# Substitutions in a minibinder against the chaperone Skp

A phenylalanine sits on a helix in the middle of our binding site, its greasy ring flanked by an arginine and a glutamine. What should a binder offer such a mixed surface? The target is the molecular chaperone Skp from Bacteroidota, and the binder is a 73-residue minibinder that meets it with two helices. All structures and outcomes here are model predictions, and experiments might show something different.

Target sequence: MRLRTSFFAALVACLFLSTSVSAQKIATIDMERILTSITEYQDAQEQLDQLAAKWNQEINQQYDDIKGMYNKYQAEQVLLTEDQRTAREEEIVNKEKAVRELQRRRFGADGLLFERRQELVKPIQDAVYEAVENYSRARGYDFILDRASMPGIIFGSDAYDKTDDILRALQK

Starting binder sequence: SLEELRRELKDVYIRIYNQGAVARDNAYLAQRAAGNRGMSREYLENRGEPLERIAEGEAEFARLQRRVRAAEA

Computed backbone of the complex, before any changes:
Amino acid sequence: MRLRTSFFAALVACLFLSTSVSAQKIATIDMERILTSITEYQDAQEQLDQLAAKWNQEINQQYDDIKGMYNKYQAEQVLLTEDQRTAREEEIVNKEKAVRELQRRRFGADGLLFERRQELVKPIQDAVYEAVENYSRARGYDFILDRASMPGIIFGSDAYDKTDDILRALQK
Amino acid sequence: SLEELRRELKDVYIRIYNQGAVARDNAYLAQRAAGNRGMSREYLENRGEPLERIAEGEAEFARLQRRVRAAEA
């Protein structure tokens, strides 16, 4: 019967229509929240904060000393010879250069504080990325986005946020 | 290889993240010290260097993403 053939053709067409092209599966995470939940990260951050505070205090003291040298020079300069003025100015300039070099060495983009952070924190970040990678592979996610690096996405649905799932995976 | 590109992409992201953290810590400390007269103009000016390196890292990340995408094609 041609009616049975039309029914099967319609049924087969419905089956083809129900096969969907795989859409990209996307999730977001809050990397900062994941890291700050890890005790080892908290300990690393505390050490880094203490180091930065100590170094900042040392640099601030040296700049205060320079300001004191300058104020003293300004108050006394009318009593100084030309050679004494030149020597005082050179002393101040040289100390400023030394403190700037110290500041750049400690707080520069590739400075000691950054290097220390890499030593303490990168192994933890590598472990978190492994957990994220394993979660993504097991659940079929194509993309995992860090919400901190994507301010325009902060209006997205909570259904895309998998931060708590990653936290649970890490607690095992 | 694709696996090497993905590892490079991860390492650049981690570097940018940590440079951003250092820059935020330095900005916080600079604010505290500015009220105490001890913070130098030179220290405050050096605060911007991590932001410039972050911008360079973001450009590198974008280039690596394009290479990963091309290798996946």
């Amino acid at each position: 019967m041609r009616l049975r053939t039309s029914f099967f053709a319609a049924l087969v067409a419905c089956l083809f229509l129900s096969t969907s092209v795989s859409a990209q599966k996307i999730a977001t995470i809050d990397m900062e929240r994941i890291l700050t939940s890890i005790t080892e990260y908290q300990d690393a951050q505390e050490q880094l904060d203490q180091l930065a505070a100590k170094w900042n205090q040392e640099i601030n003291q040296q700049y205060d000393d320079i300001k004191g040298m300058y104020n003293k020079y300004q108050a006394e300069q009318v009593l100084l010879t030309e050679d004494q003025r030149t020597a005082r100015e050179e002393e101040i300039v040289n100390k400023e250069k030394a403190v700037r070099e110290l500041q750049r060495r400690r707080f520069g983009a590739d400075g000691l504080l950054f290097e220390r952070r890499q030593e303490l924190v990168k192994p933890i970040q590598d472990a978190v990325y492994e957990a994220v990678e394993n979660y993504s592979r097991a659940r079929g996610y194509d993309f995992i986005l860090d919400r901190a690096s994507m301010p325009g996405i902060i209006f997205g649905s909570d259904a895309y946020d998998k931060t708590d799932d990653i936290l649970r995976a890490l607690q095992k | 290889s694709l696996e090497e590109l993905r590892r490079e992409l991860k390492d650049v992201y981690i570097r940018i993240y940590n440079q951003g953290a250092v820059a935020r810590d330095n900005a916080y400390l600079a604010q505290r010290a500015a009220g105490n007269r001890g913070m130098s103009r030179e220290y405050l000016e050096n605060r911007g260097e991590p932001l410039e390196r972050i911008a360079e890292g973001e450009a590198e990340f974008a280039r690596l993403q394009r290479r990963v995408r091309a290798a996946e094609a």

That phenylalanine is the target's F114, and the binder's first helix runs across it. Each variant is made from the best design so far and compared with it.

## N18A

Would you expect N18A to bind better or worse than the starting design? Far worse, the prediction says. Binder N18, in the first helix, rests against target F114 and R117 and hydrogen-bonds to R117, Q118 and Q125. With alanine, the model finds no reliable placement for the binder. An amide can both donate and accept hydrogen bonds, whereas a methyl group does neither, so the substitution probably removes an anchor. We keep N18.

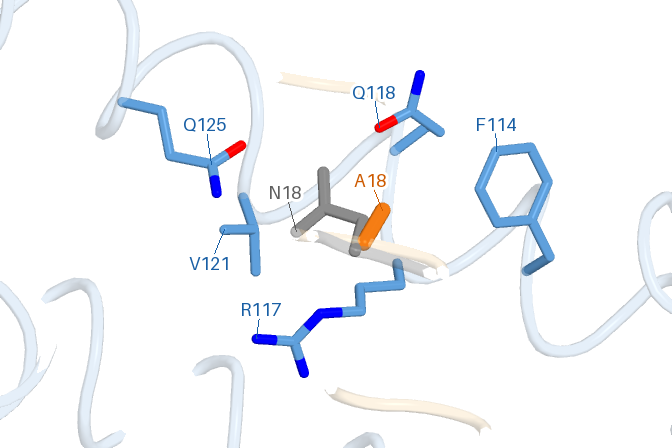
N18A laid onto the earlier pose, with the old side chain in gray, the new one in orange, and target F114, R117, Q118, V121 and Q125 in blue. The close-ups each come from a single predicted structure, whose polar contacts are dashed; the text follows the consensus of the predictions, so the two can differ.

## Q19V

Does Q19V tighten or loosen the modelled complex? It loosens it greatly. Binder Q19, next along the first helix, lies against target F114, while the valine variant cannot be placed with confidence. Valine is shorter and less suited to a helix, but the contacts alone do not explain so large a loss. The starting design stays.

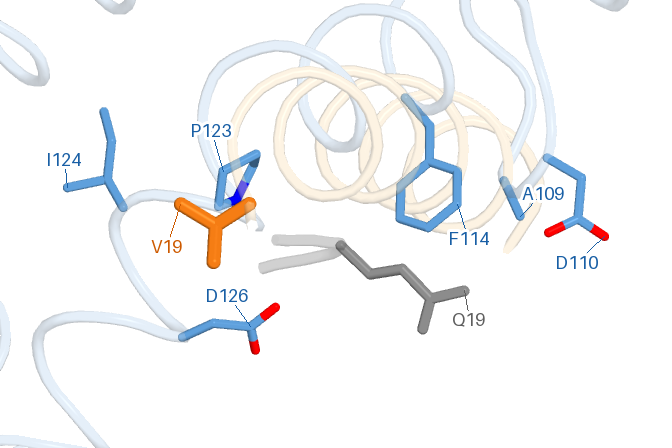
Q19V laid onto the earlier pose, with target residues including A109, D110 and F114.

## N18D

What does N18D do to the bound state? It is predicted to destabilise it. The binder adopts a different pose, in which D18 has no lasting contact with the target. Aspartate has nearly the shape of asparagine, but it is charged and its side chain cannot donate a hydrogen bond. Together with the alanine result, this suggests that target R117, Q118 and Q125 suit the neutral amide in particular. Again we keep N18.

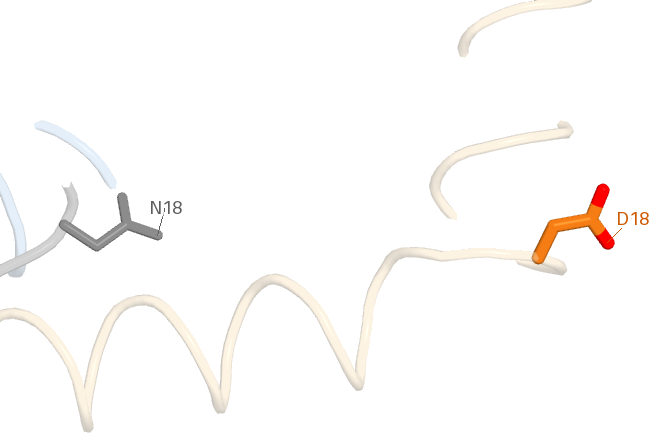
N18D, with the old binder laid onto the new pose and no target residue near enough to draw.

## S40Y

True or false: S40Y binds about as well as the best design so far? False, for its predicted binding is far better. Binder S40, in the second helix, touches and hydrogen-bonds to target Y63, yet the new tyrosine has no steady partner on the target.

Elsewhere, binder N36 now meets target Y63, binder M39 meets target I59, and binder K10 settles against target D126. Binder R15 and N26 lose their packing with target F114 and F107, respectively. The benefit may therefore be indirect, arising from how the binder is seated. We carry S40Y forward.

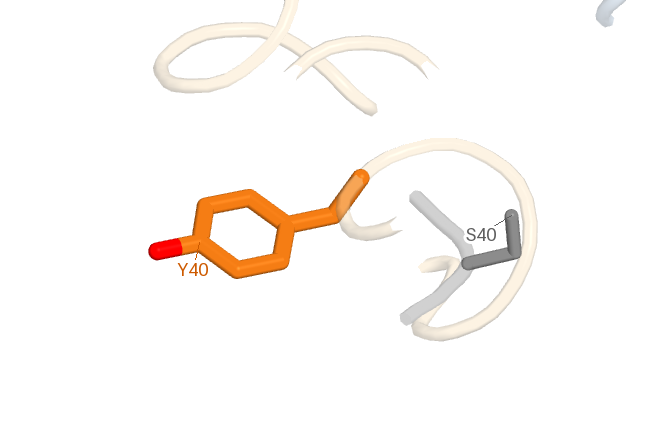
S40Y, with the old binder laid onto the new pose and no target residue within drawing range.

## L9R/E42S

Does L9R/E42S hurt or help? It helps predicted binding. In the first helix, binder L9 only grazes target Y129, whereas R9 hydrogen-bonds to it and forms a salt bridge with target E133. In the second helix, binder E42 lies against target R100 and Q103 and pairs with R104; serine trades these for a hydrogen bond to Q103.

Binder R6 also gains contact with target R137, while binder E49 loses a hydrogen bond to the backbone of target A109. A long, positive side chain reaching a glutamate is an appealing explanation, but neither substitution is tested alone. Both go forward.

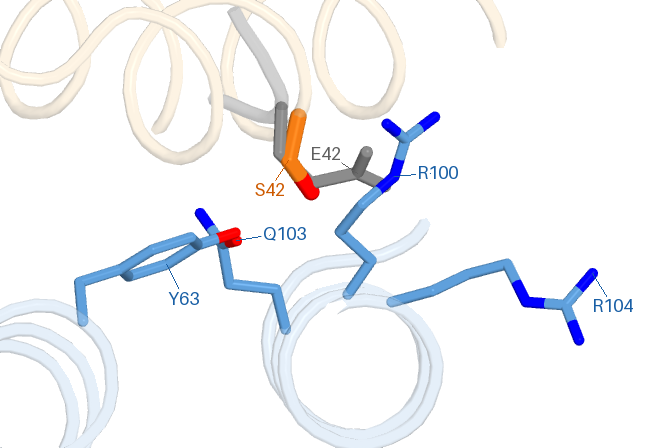
E42S with target Y63, R100, Q103 and R104.

## P50F

If you ordered the P50F variant, should you expect better or worse binding? Better, according to the model. Binder P50, in the second helix, touches only target A109, while phenylalanine spreads over G108, A109 and F114. The ring plausibly covers this loop and its aromatic neighbour more fully, and removing proline may also ease the helix.

Binder N18 gains a hydrogen bond to target R117 and packing with Q118, and binder V22 meets target L113. In exchange, binder I14 leaves target K122, and binder Q19 leaves target A109. P50F joins the best design so far.

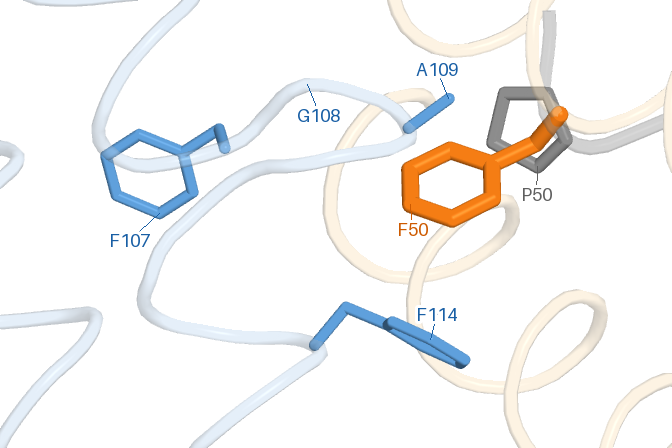
P50F with target F107, G108, A109 and F114.

## N26A/Y43V

Is the modelled complex tighter or looser with N26A/Y43V? It is looser. Binder N26, in the first helix, hydrogen-bonds to the backbone of target F107, and alanine keeps no stable contact. Binder Y43, in the second, leans on target F107 and hydrogen-bonds to N56, while valine merely brushes Q103.

Binder N18, V22 and N46 also lose contacts. The shorter side chains probably cannot span the gap to the target, though we cannot divide the blame between them. Neither is kept.

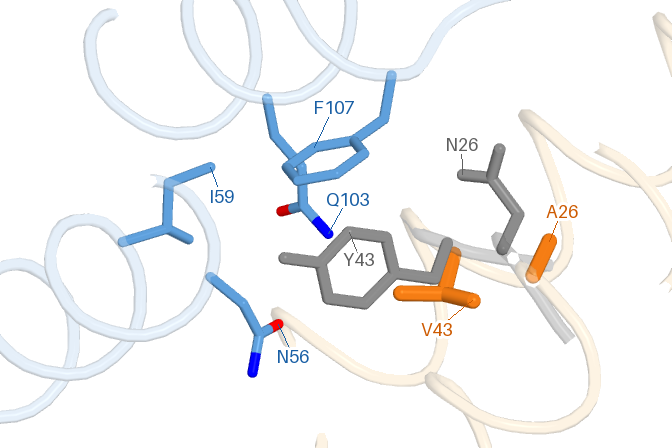
N26A/Y43V with target N56, I59, Q103 and F107.

## Y13V

How does the bound state respond to Y13V? It is strongly destabilised in the prediction. Binder Y13, in the first helix, nestles against target M31 and Y129 and hydrogen-bonds to D146. With valine the pose changes, and the residue ends up beside target E89. Tyrosine offers both a broad ring and a polar tip, and losing that combination probably unseats the helix. Y13 stays.

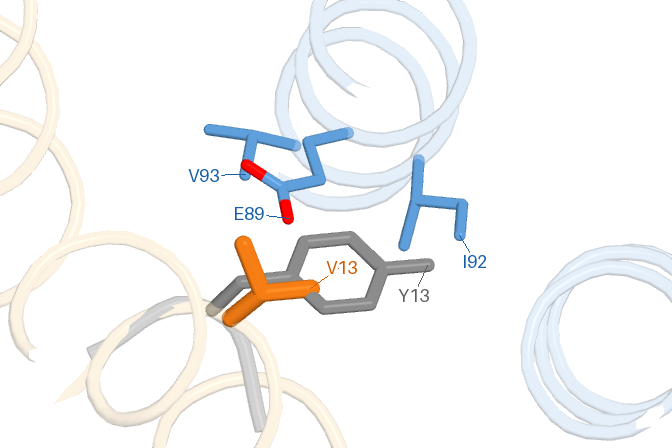
Y13V, with the old binder laid onto the new pose, beside target E89, I92 and V93.

## Q19I/R69K

Suppose I claim that Q19I/R69K leaves binding about the same. Is that true? In the model, it is. Binder I19 touches target F114 as glutamine does, and K69, late in the second helix, preserves arginine's hydrogen bond to the backbone of target D142. Hydrogen bonds around target Y63 and Q103 reshuffle.

Isoleucine branches just as valine does, so branching alone is a poor explanation for Q19V. The surrounding design has changed, which may matter. Neither substitution is adopted.

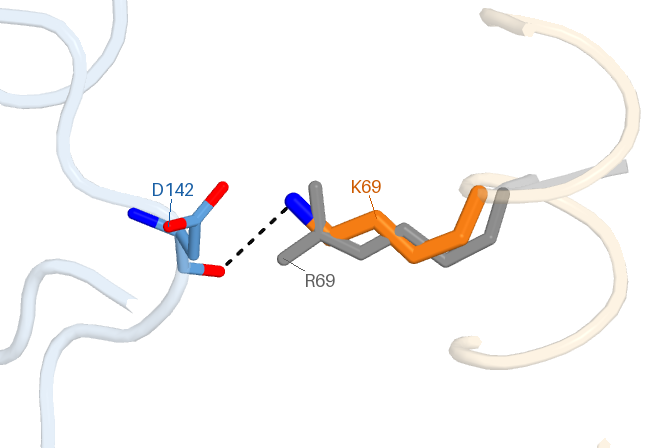
R69K with target D142.

## N46H

Is N46H a help or a hindrance? Neither, as predicted binding hardly moves. Binder N46, in the second helix, hydrogen-bonds to the backbone of target Q103 and touches F107 and G108. Histidine gives up that bond but lies against Q103 and R104 as well, while binder R53 loses its packing with target A109. Gains and losses appear to cancel, and N46 remains.

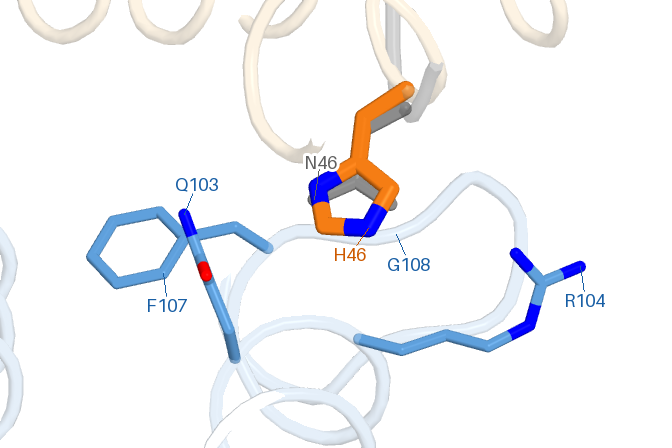
N46H with target Q103, R104, F107 and G108.

## R69W

Would R69W give us a stronger or a weaker binder? Its computed binding is about the same. Binder R69 hydrogen-bonds to the backbone of target D142, whereas tryptophan rests on target F143. Recalling the lysine variant, we can infer that this position accepts quite different chemistry. We retain R69.

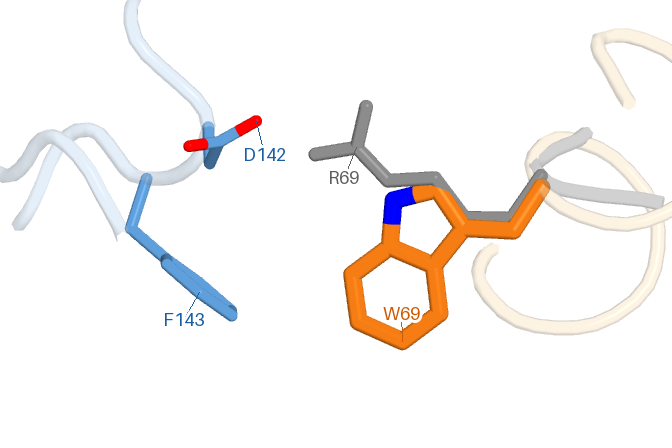
R69W with target D142 and F143.

## M39Q

Does M39Q tighten the binder's hold or loosen it? The modelled hold is essentially unchanged. Binder M39, early in the second helix, fits against target I59, N60 and Y63. Glutamine still touches I59 and Y63, keeps the backbone hydrogen bond to target Q103, and adds hydrogen bonds to N56 and N60. Binder R6 meanwhile loses its packing with target R137. The new bonds may only repay the cost of taking an amide out of water. M39 stays.

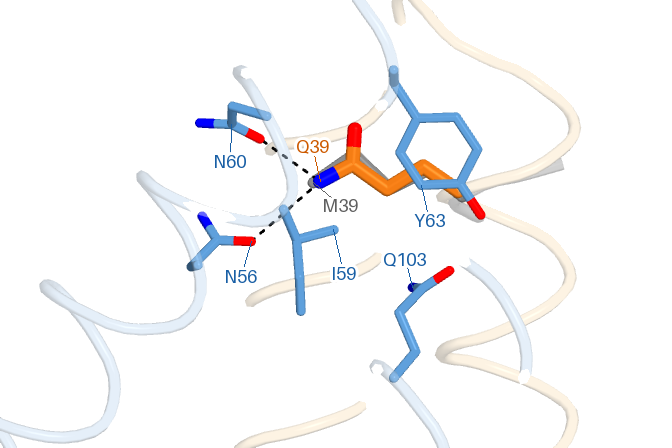
M39Q with target N56, I59, N60, Y63 and Q103.

## R53L

How would you describe the effect of R53L on the bound state? Its predicted stability is much the same. Binder R53, in the second helix, touches target A109 and forms a salt bridge with D110. Leucine only skims A109, while binder D25 gains contact with target L113. The salt bridge may be worth little, as is common where water competes for the charges. R53L is not carried forward.

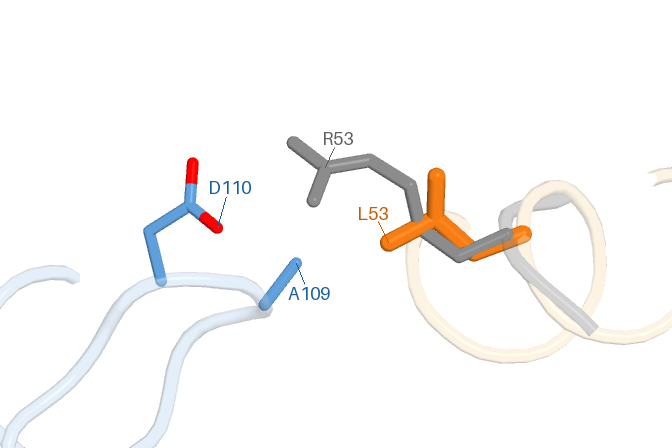
R53L with target A109 and D110.

## A21Y/E49D

True or false: A21Y/E49D and the best design so far bind about equally? True, by prediction. In the first helix, binder A21 touches target R117; tyrosine keeps that contact and also reaches target Q45, hydrogen-bonding to it. In the second, shortening binder E49 leaves it scarcely in reach of target A109. The effects could offset each other, or both could be small. We take neither.

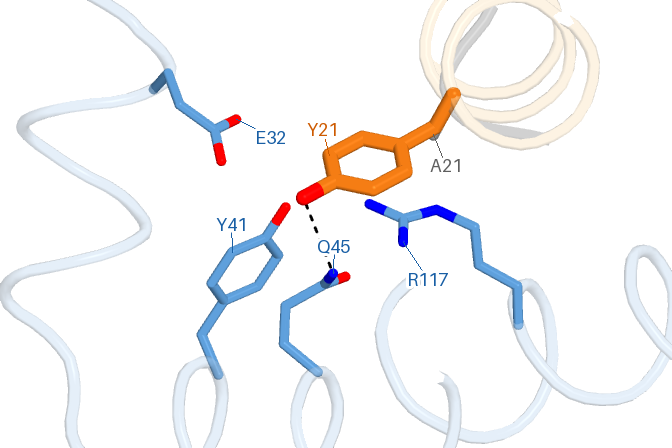
A21Y with target E32, Y41, Q45 and R117.

## Q19S

Does Q19S hurt binding or help it? In the model it does neither. Binder Q19 rests on target F114, which serine hardly reaches. Binder I14 regains target K122 and binder R53 bonds to the backbone of target A109, while binder N18 and V22 lose some packing. Close contact from position 19 seems dispensable here, perhaps because binder F50 now also covers F114. We keep Q19.

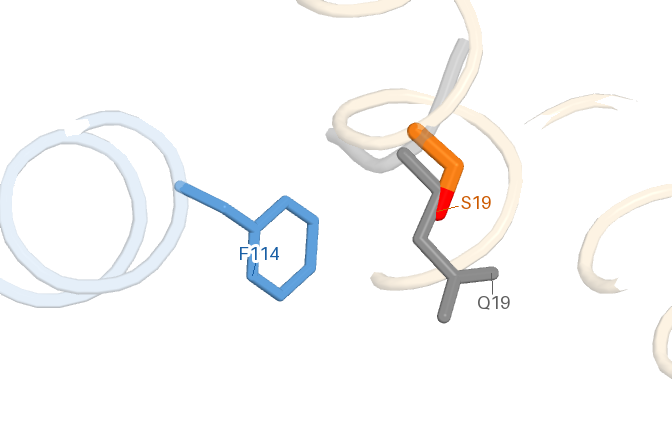
Q19S with target F114.

## What does this target want from a binder?

The best design overall carries L9R/S40Y/E42S/P50F and is predicted to bind far better than the start, with a confidently modelled interface.

Final binder sequence: SLEELRRERKDVYIRIYNQGAVARDNAYLAQRAAGNRGMYRSYLENRGEFLERIAEGEAEFARLQRRVRAAEA

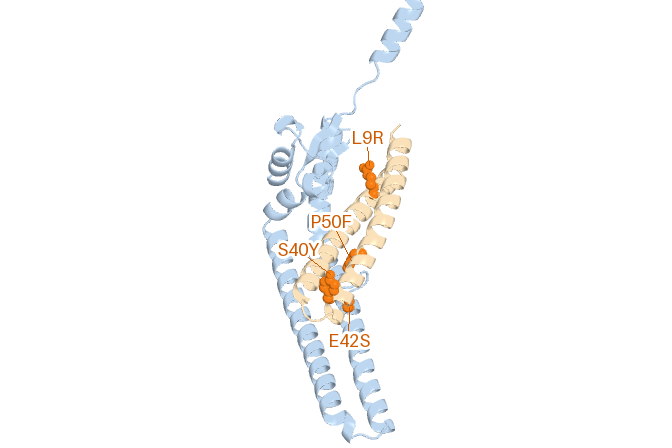
The whole final complex, with the target in pale blue, the binder in pale orange and the side chains of L9R/S40Y/E42S/P50F as orange spheres.

On the binder's first helix, the predictions favor a tyrosine at 13, reaching target M31, Y129 and D146, and a neutral amide at 18, bonding to target R117, Q118 and Q125. On the second, they favor phenylalanine at 50, against target F114 and the nearby loop, and tyrosine at 40, whose benefit seems indirect. Arginine at 9 with serine at 42 is supported only as a pair, as is retaining binder N26 and Y43 around target F107.

Binder positions 39, 46, 53 and 69 tolerate the alternatives tried, as do 21 and 49 when changed together, so an extra contact need not improve predicted binding. Position 19 calls for care: valine fares badly in the starting design, although later variants accommodate isoleucine or serine. Above all, the predictions favor avoiding a small side chain at 13, alanine or a negative charge at 18, and the joint shortening of 26 and 43.